# Side-chain swaps in a minibinder against a Sphingomonadales DUF11 domain-containing protein

The site on this DUF11 domain-containing protein posed a mixed chemical problem: strand edges with backbone groups to satisfy lay beside loops rich in valine and proline, with polar side chains scattered among them. The starting design was a 63-residue minibinder.

Target sequence: MNVSILVKSLAGSIAMMAMASPALAAAQATPAASAQAPAAVSLKIDVMIEKTVTENGVSKVQLVDPKVVVPGDKLVYTLRYHNAGGLPAVNYVMTNPLPSAVLLAPDGAPGTDVSVDGGKTWGKLDALKVTATDGSPRAAAAADVTHIRWTIAQIAPGASGEVQYHGIVR

Starting binder: MEFKKLGENGYRFRMKFKNSNIIIEAPYVLRLEGESEEEFEKRAEEEMKKIYEEFKKLYGLKD

Here is the predicted structure of the unmutated complex.
């Protein structure tokens, strides 16, 4: 019987709303919280160039739109997330590969889990090692990072947020 | 996957996957000094295909 109700609602919505109003209005006032869309997290990633400018002997940092980049340009990546679904996203793991032309800046993603091996293993940068060309281990540096990972405890329905990392053009 | 040049800050793509409600918009490819617009567009298309496959792997997604 559920299908027939849906078809009637769509086809005769004006007449059916009028009939439903007097008889069932209070009982059918289903809370919007019963909207049953699952979590649907979207991710929008933006990038700006970080410029240091000096005015009256004081250095200030400005963010400007990138047009053309050169090696050494400092970049700020902003990952903006939004849950358009009806259920919370819980312990949402947001994984981001670094672009091929971008190195992670020193301390560019403090406190995050990172990978230096293409996403195979993860940890805090201070605890990671890489294999040098001679086969010996060395401490990982920010420039070795291939991926960054954030864990967001909860993204409520309709909620948005952002995280950032800082890069340098190779 | 949809490829679109958005403004002057790069080449963006929008990824939508059949088995997920995940949508990703990313400006991963920026124009390098000395690149013609044609060179940039060609390089950007190839780079975005690689990035698309990386996101599929990272999120366990399918076409």
């Amino acid at each position: 019987m559920n299908v027939s109700i849906l078809v009637k609602s769509l086809a005769g919505s004006i007449a059916m709303m009028a009939m439903a109003s007097p008889a069932l209005a209070a009982a059918q006032a289903t809370p919007a919280a019963s909207a049953q869309a699952p979590a649907a997290v979207s991710l929008k990633i933006d990038v700006m160039i970080e410029k240091t400018v000096t005015e009256n002997g004081v250095s200030k940092v400005q963010l400007v739109d990138p047009k053309v980049v050169v090696p050494g340009d400092k970049l700020v990546y902003t990952l903006r997330y939004h849950n358009a679904g009806g259920l919370p996203a819980v312990n949402y793991v947001m994984t981001n590969p670094l672009p091929s032309a971008v190195l992670l800046a020193p301390d560019g993603a403090p406190g995050t889990d990172v990978s230096v091996d293409g996403g195979k293993t993860w940890g805090k940068l201070d605890a990671l090692k890489v294999t040098a060309t001679d086969g010996s281990p060395r401490a990982a540096a920010a420039a070795d990072v291939t991926h960054i990972r954030w864990t967001i405890a909860q993204i409520a329905p309709g909620a948005s947020g952002e995280v950032q990392y800082h890069g340098i053009v190779r | 996957m949809e490829f679109k040049k958005l403004g002057e800050n790069g080449y963006r793509f929008r990824m939508k996957f059949k088995n997920s409600n995940i949508i990703i918009e990313a400006p991963y490819v920026l124009r390098l000094e000395g690149e013609s617009e044609e060179e940039f567009e060609k390089r950007a298309e190839e780079e975005m295909k690689k990035i698309y496959e990386e996101f599929k792997k990272l999120y366990g997604l399918k076409d």

All structures, and all judgments of whether binding rose, fell or held, came from computation rather than measurement. Each trial modified the best design so far, called the baseline. Swapped residues belong to the binder, and the partners they touched belong to the target.

## Trial 1

Lysine went in place of Glu8 and Glu33, and methionine in place of Tyr28. Glu8 had grazed Lys67, and Glu33 had met Val68, Val69 and Val70. Tyr28 had touched Ile45 and Pro99 and hydrogen-bonded to Asn96 and the Pro97 backbone.

The complex was predicted to be about as stable as before, and the baseline stayed. Met28 kept only the nonpolar contacts, Lys8 had no steady partner, and Lys33 preserved its predecessor's contacts. The tyrosine's hydrogen bonds may have been dispensable.

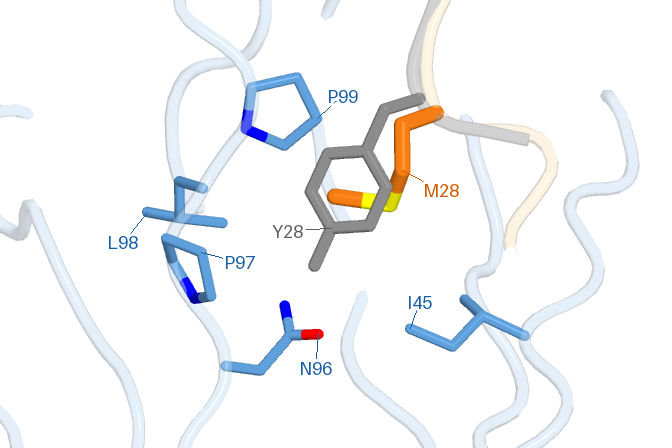
Methionine in place of Tyr28 near Ile45, Asn96 and Pro99, with the old side chain gray, the new one orange and target residues blue. Dashes in these pictures mark polar contacts in a single prediction; the text goes by what most predictions agree on, which may be fewer bonds.

## Trial 2

This trial put histidine in place of Tyr28, isoleucine in place of Leu30 and glutamate in place of Leu58. Loop residue Leu30 had nestled among Val47, Pro66, Val69 and Leu75, and helix residue Leu58 against Thr95, Pro97 and His147.

The modelled binder gripped worse and was dropped. The pose shifted: His28 retained only Pro99, Glu58 retained only Thr95, and Ile30 lost Leu75. Reduced nonpolar packing was a plausible cause.

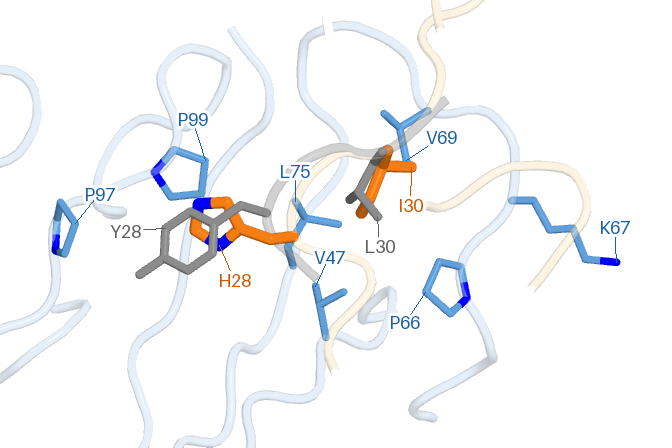
Isoleucine in place of Leu30 and histidine in place of Tyr28, near Val47, Leu75 and Pro99.

## Trial 3

Isoleucine went in place of Glu25, and tyrosine in place of Ala26 and Phe55. Strand residue Glu25 had paired with the Leu43 and Ile45 backbones and touched Lys44. Ala26 had touched Ile45, and Phe55 Pro97.

The prediction was a gain in affinity, and this became the baseline. In a shifted pose, Ile25 made only glancing contacts, Tyr26 met Lys44, and the binder's Ile24 paired with Leu43. Tyr55 kept Pro97 and added a hydrogen bond to Asn96, which may have helped.

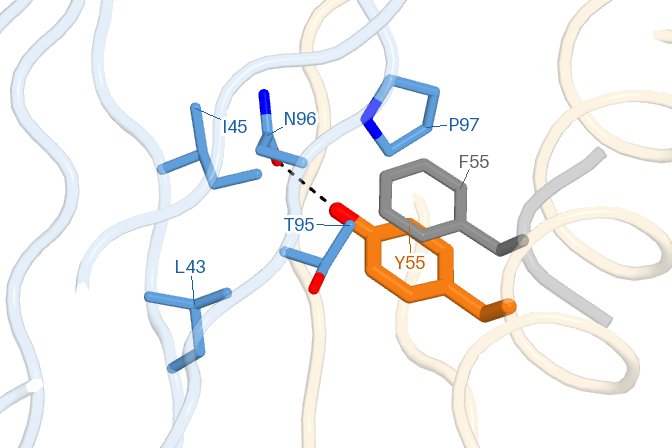
Tyrosine in place of Phe55, near Asn96 and Pro97.

## Trial 4

Lysine went in place of Arg31, which had touched Val68 and paired with the Val69 backbone. Phenylalanine replaced Tyr59, which had leaned on Thr95 and hydrogen-bonded to its backbone.

The complex was computed to be less stable, so the baseline stood. Lys31 kept both contacts, whereas Phe59 only brushed Val93 and Thr95. The missing hydroxyl was a likely contributor, although contacts with the target's Ser100 also lapsed.

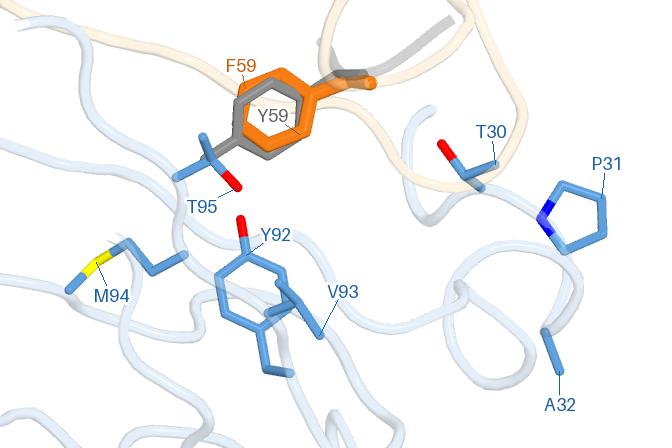
Phenylalanine in place of Tyr59, near Val93 and Thr95.

## Trial 5

The swaps were phenylalanine in place of Leu6, glutamate in place of Ile25 and alanine in place of Tyr26. Leu6 had lacked a steady partner, Ile25 had grazed Leu43 and Ile45, and Tyr26 had touched Lys44.

The predicted grip weakened, and the variant was discarded. The pose moved, Phe6 skimmed Pro66, and the restored residues regained their starting contacts. Since the binder's Tyr55 remained, the earlier gain probably owed something to position 25 or 26.

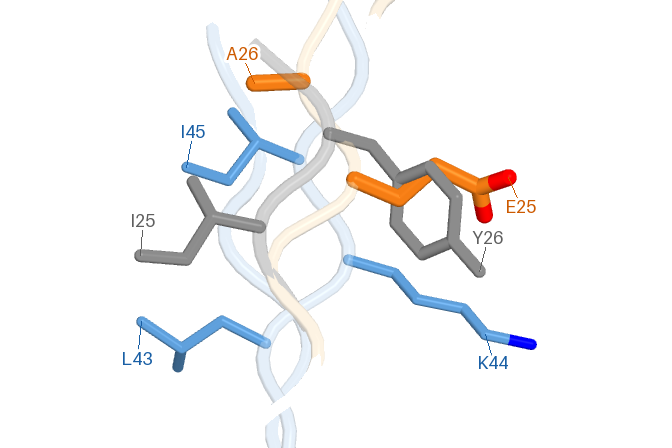
Glutamate in place of Ile25 and alanine in place of Tyr26, beside Leu43, Lys44 and Ile45.

## Trial 6

Valine went in place of Leu30, which had occupied the hydrophobic patch around Val47 and Leu75. Histidine replaced Leu32, a loop residue lightly touching Val68, Val69, Ala101 and Val169.

A large loss in affinity was predicted, leaving the baseline unchanged. The binder shifted, Val30 reached only Val69, and His32 remained marginal. Valine was probably too short for the patch, and histidine may have been too polar for its surroundings.

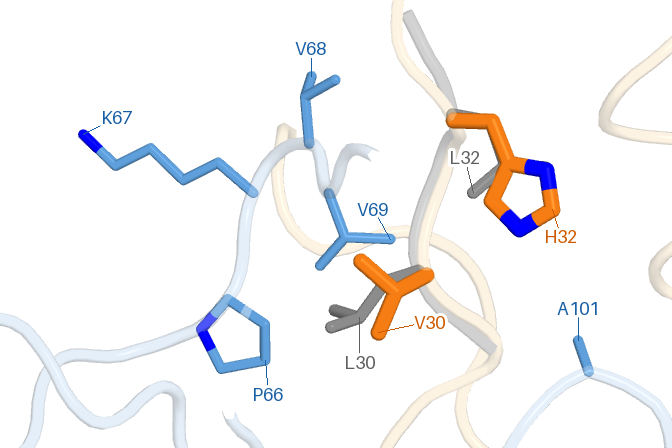
Valine in place of Leu30 and histidine in place of Leu32 near Pro66, Val68 and Val69, with the old binder laid onto the new pose.

## Trial 7

Threonine went in place of Ile23 and valine in place of Ile25. These strand residues had made faint contacts, the first with Val41 and the second with Leu43 and Ile45.

The modelled complex was more stable and became the baseline. Thr23 touched Ala40 and hydrogen-bonded to the Val41 backbone through both its backbone and its hydroxyl. Val25 settled against Leu43, and the binder's Asn21 engaged Tyr92. Smaller β-branched residues, which favor strands, perhaps let the two edges fit more closely.

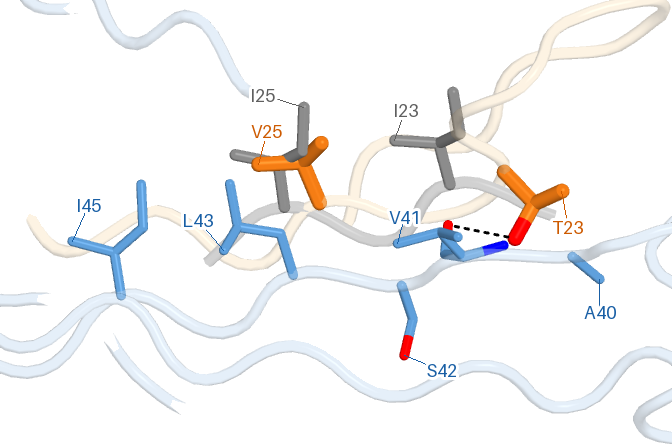
Threonine in place of Ile23 and valine in place of Ile25, along Ala40, Val41 and Leu43.

## Trial 8

Methionine went in place of Ile22 and glutamate in place of Val25. Both old residues had rested on Leu43.

The binder was predicted to grip far worse and was set aside. Met22 kept Leu43, and Glu25 touched Lys44 and paired with the Leu43 and Ile45 backbones. The binder's Arg12 lost its hold on Lys44 and Ile45. Glutamate at 25 had now featured in repeated losses, suggesting that added backbone bonds did not offset a side chain less suited to a strand.

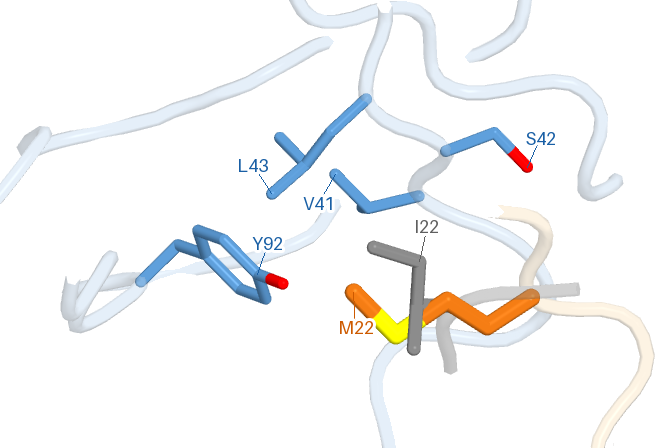
Methionine in place of Ile22 near Leu43 and Tyr92, with the old binder laid onto the new pose.

## Trial 9

Arginine went in place of Glu47, Lys50 and Leu58, all on the helix. The first two had hydrogen-bonded to Ser100, and Leu58 had covered Thr95, Pro97 and His147.

Computed affinity fell steeply, and the baseline was retained. The variant could not be placed reliably, so its contacts were unknown. Bulky positive side chains may have disrupted both the serine bonds and the leucine's packing.

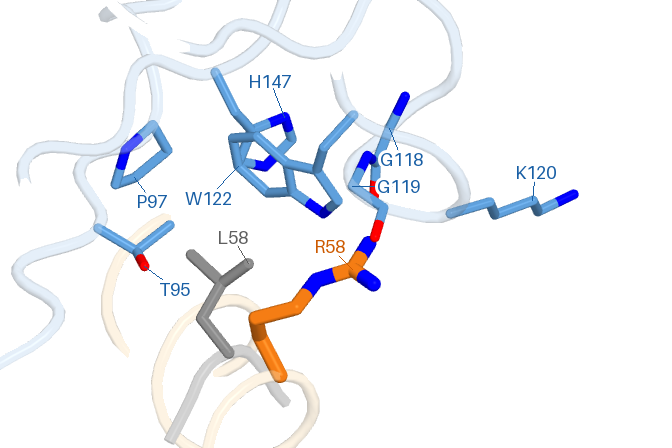
Arginine in place of Leu58 near Thr95, Pro97 and His147, with the variant laid onto the earlier design's pose.

## Trial 10

Methionine went in place of both Ile22, which had touched Leu43, and helix residue Ile51, which had lacked a steady partner.

The complex was predicted to be more stable, and both swaps entered the baseline. Met22 kept Leu43, while Met51 reached Pro97 and Pro99. In the shifted pose, the binder's Thr23 and Val25 paired with the Leu43 backbone. Methionine's flexible reach to the prolines plausibly helped. The tolerance of Met22 here also cast further suspicion on Glu25 in trial 8.

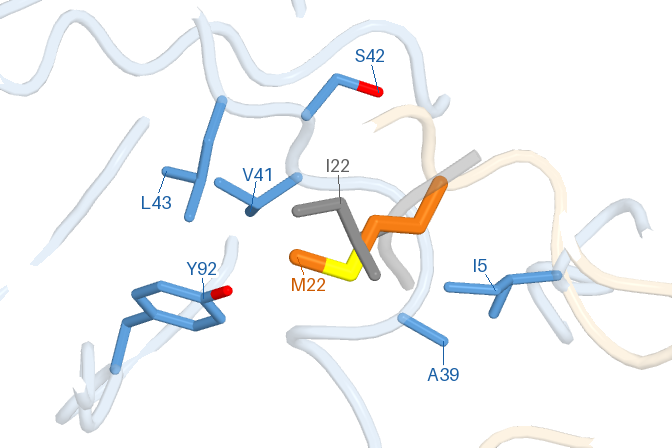
Methionine in place of Ile22 near Ser42 and Leu43, with the old binder laid onto the new pose.

## Trial 11

Leucine went in place of Arg31, the partner of Val68 and Val69, and histidine in place of Tyr59, the partner of Thr95.

The modelled grip was much poorer, and neither swap was kept. Leu31 preserved the old contacts, and His59 still hydrogen-bonded to the Thr95 backbone while leaning on Met94 instead. The binder's Asn9 lost Val68, and its Arg12 lost Ile45. These modest changes did not clearly explain so large a drop.

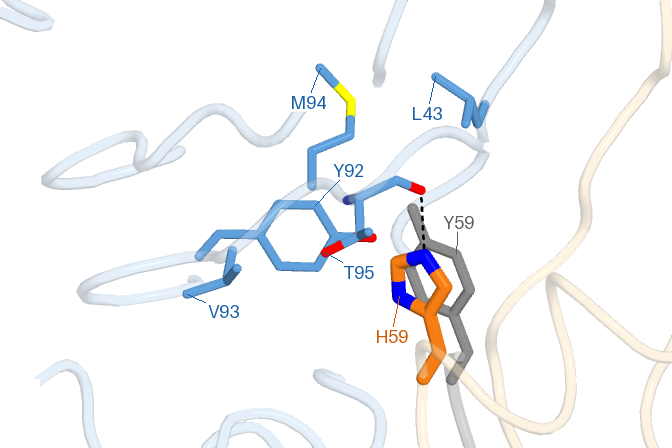
Histidine in place of Tyr59, near Met94 and Thr95.

## Trial 12

The swaps were threonine in place of Arg12, histidine in place of Asn21 and phenylalanine in place of Leu32. Strand residue Arg12, though close to the like-charged Lys44, had formed a salt bridge with Asp46 and a hydrogen bond to the Ile45 backbone. Asn21 had grazed Ser42, and Leu32 had skimmed Val68, Val69 and Val169.

The calculation pointed to a large loss in affinity, so the baseline held. His21 met Ala40 and Phe32 met Val69 and Ala101, but Thr12 found no steady partner. The added packing probably could not replace arginine's polar bonds.

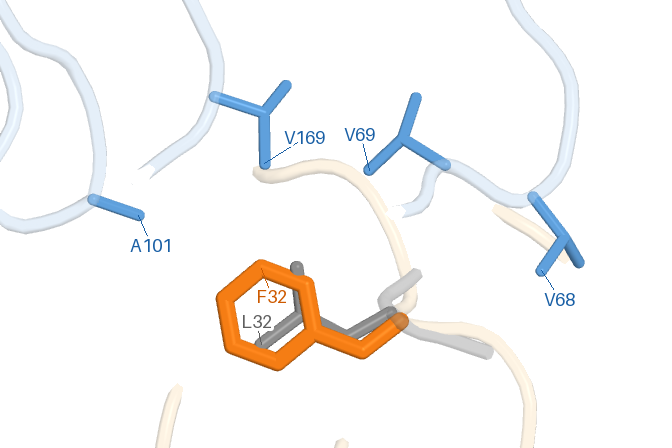
Phenylalanine in place of Leu32, near Val69 and Ala101.

## Trial 13

Glutamine went in place of Thr23, whose backbone had bonded to Ser42 and Leu43. Methionine replaced Pro27, a loop residue seated against Ile45, Asp46, Val47 and Tyr77.

The predicted complex was less stable and was not adopted. The pose shifted, Gln23 moved to Ala40 and Val41, and Met27 retained only Ile45. The binder's Arg12 lost its salt bridge. Proline's compact, rigid ring may have kept this region aligned.

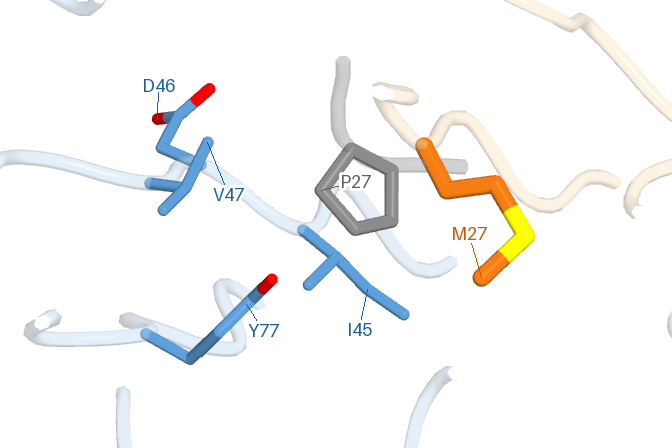
Methionine in place of Pro27, near Ile45, Asp46, Val47 and Tyr77.

## Trial 14

This trial put arginine in place of Met22, phenylalanine in place of Met51 and valine in place of Asp63. Met22 had touched Leu43, Met51 had touched Pro97 and Pro99, and Asp63 had lacked a steady partner.

The computed grip was far weaker, and the baseline remained. Phe51 kept both prolines, and Val63 stayed unengaged. Arg22 left Leu43 for Ala40 and the backbones of Pro38 and Ala39, and the strand pairing changed register. Losing a nonpolar partner for Leu43 may have displaced the strand.

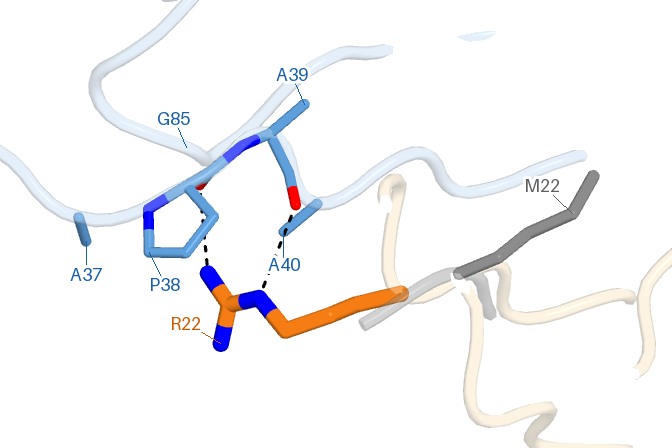
Arginine in place of Met22 near Pro38, Ala39 and Ala40, with the old binder laid onto the new pose.

## Trial 15

Tyrosine went in place of Asn9, histidine in place of Phe17 and methionine in place of Leu30. Asn9 had touched Lys67 and Val68, Phe17 had lacked steady target contact, and Leu30 had filled its hydrophobic patch.

Predicted affinity dropped sharply, and the swaps were discarded. Tyr9 lost Val68, His17 stayed unengaged, and Met30 kept all of leucine's partners. The contacts explained little, though replacing Phe17 might have disturbed the binder's own fold.

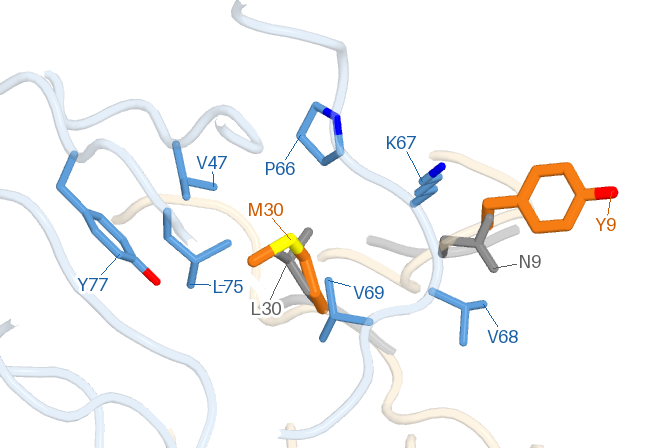
Methionine in place of Leu30 and tyrosine in place of Asn9, near Val47, Lys67, Val68 and Leu75.

## Trial 16

Proline went in place of Arg12, which had bonded to Ile45 and Asp46, and tryptophan in place of Lys16, which had lacked a steady partner.

The complex was predicted to be much less stable, and the baseline stood. Neither new residue engaged the target steadily, the pose shifted, and the binder's Asn9 lost Lys67 and Val68. Like threonine, proline removed the salt bridge, and it may also have distorted the strand.

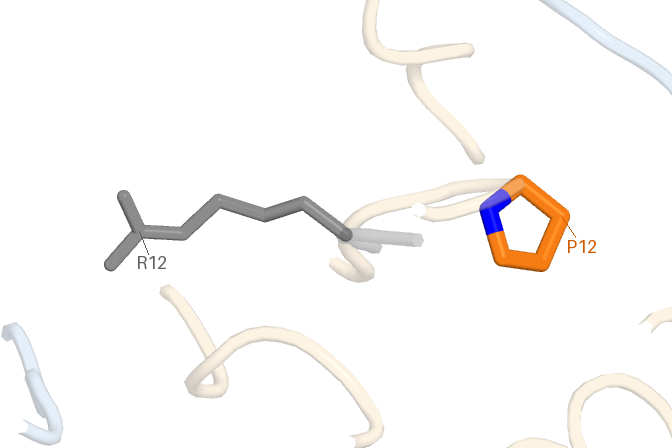
Proline in place of Arg12, with the old binder laid onto the new pose and no target residue close enough to be drawn.

## The final design

The best design came from trial 10 and carried Met22, Thr23, Val25, Tyr26, Met51 and Tyr55. It was predicted to bind far better than the start, with a confidently modelled interface.

Final binder: MEFKKLGENGYRFRMKFKNSNMTIVYPYVLRLEGESEEEFEKRAEEEMKKMYEEYKKLYGLKD

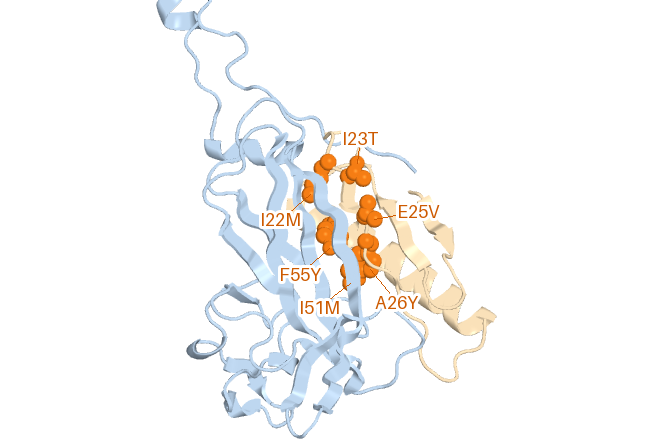
The final complex, with the target pale blue, the binder pale orange and side chains that differ from the start as orange spheres.

## What the predictions favored

Because swaps came in groups, these preferences are inferences. Along the target strand from Ser42 to Asp46, the predictions favored small β-branched residues at binder positions 23 and 25, a nonpolar residue at 22 against Leu43, and arginine at 12 to reach Asp46. The binder's compact Pro27 and its Leu30 suited the hydrophobic surface around the target's Val47, while positions 31 and 33 paired with Val69 through their backbones.

On the binder's helix, Met51 and Leu58 covered the target's proline-rich stretch. Tyr55 and Tyr59 combined packing with hydrogen bonds to Asn96 and Thr95, and Glu47 and Lys50 bonded to Ser100.

The predictions disfavored designs with glutamate at binder position 25, charge at 22 or 58, shorter or β-branched residues at 30, or replacements of Arg12, Pro27 or Tyr59.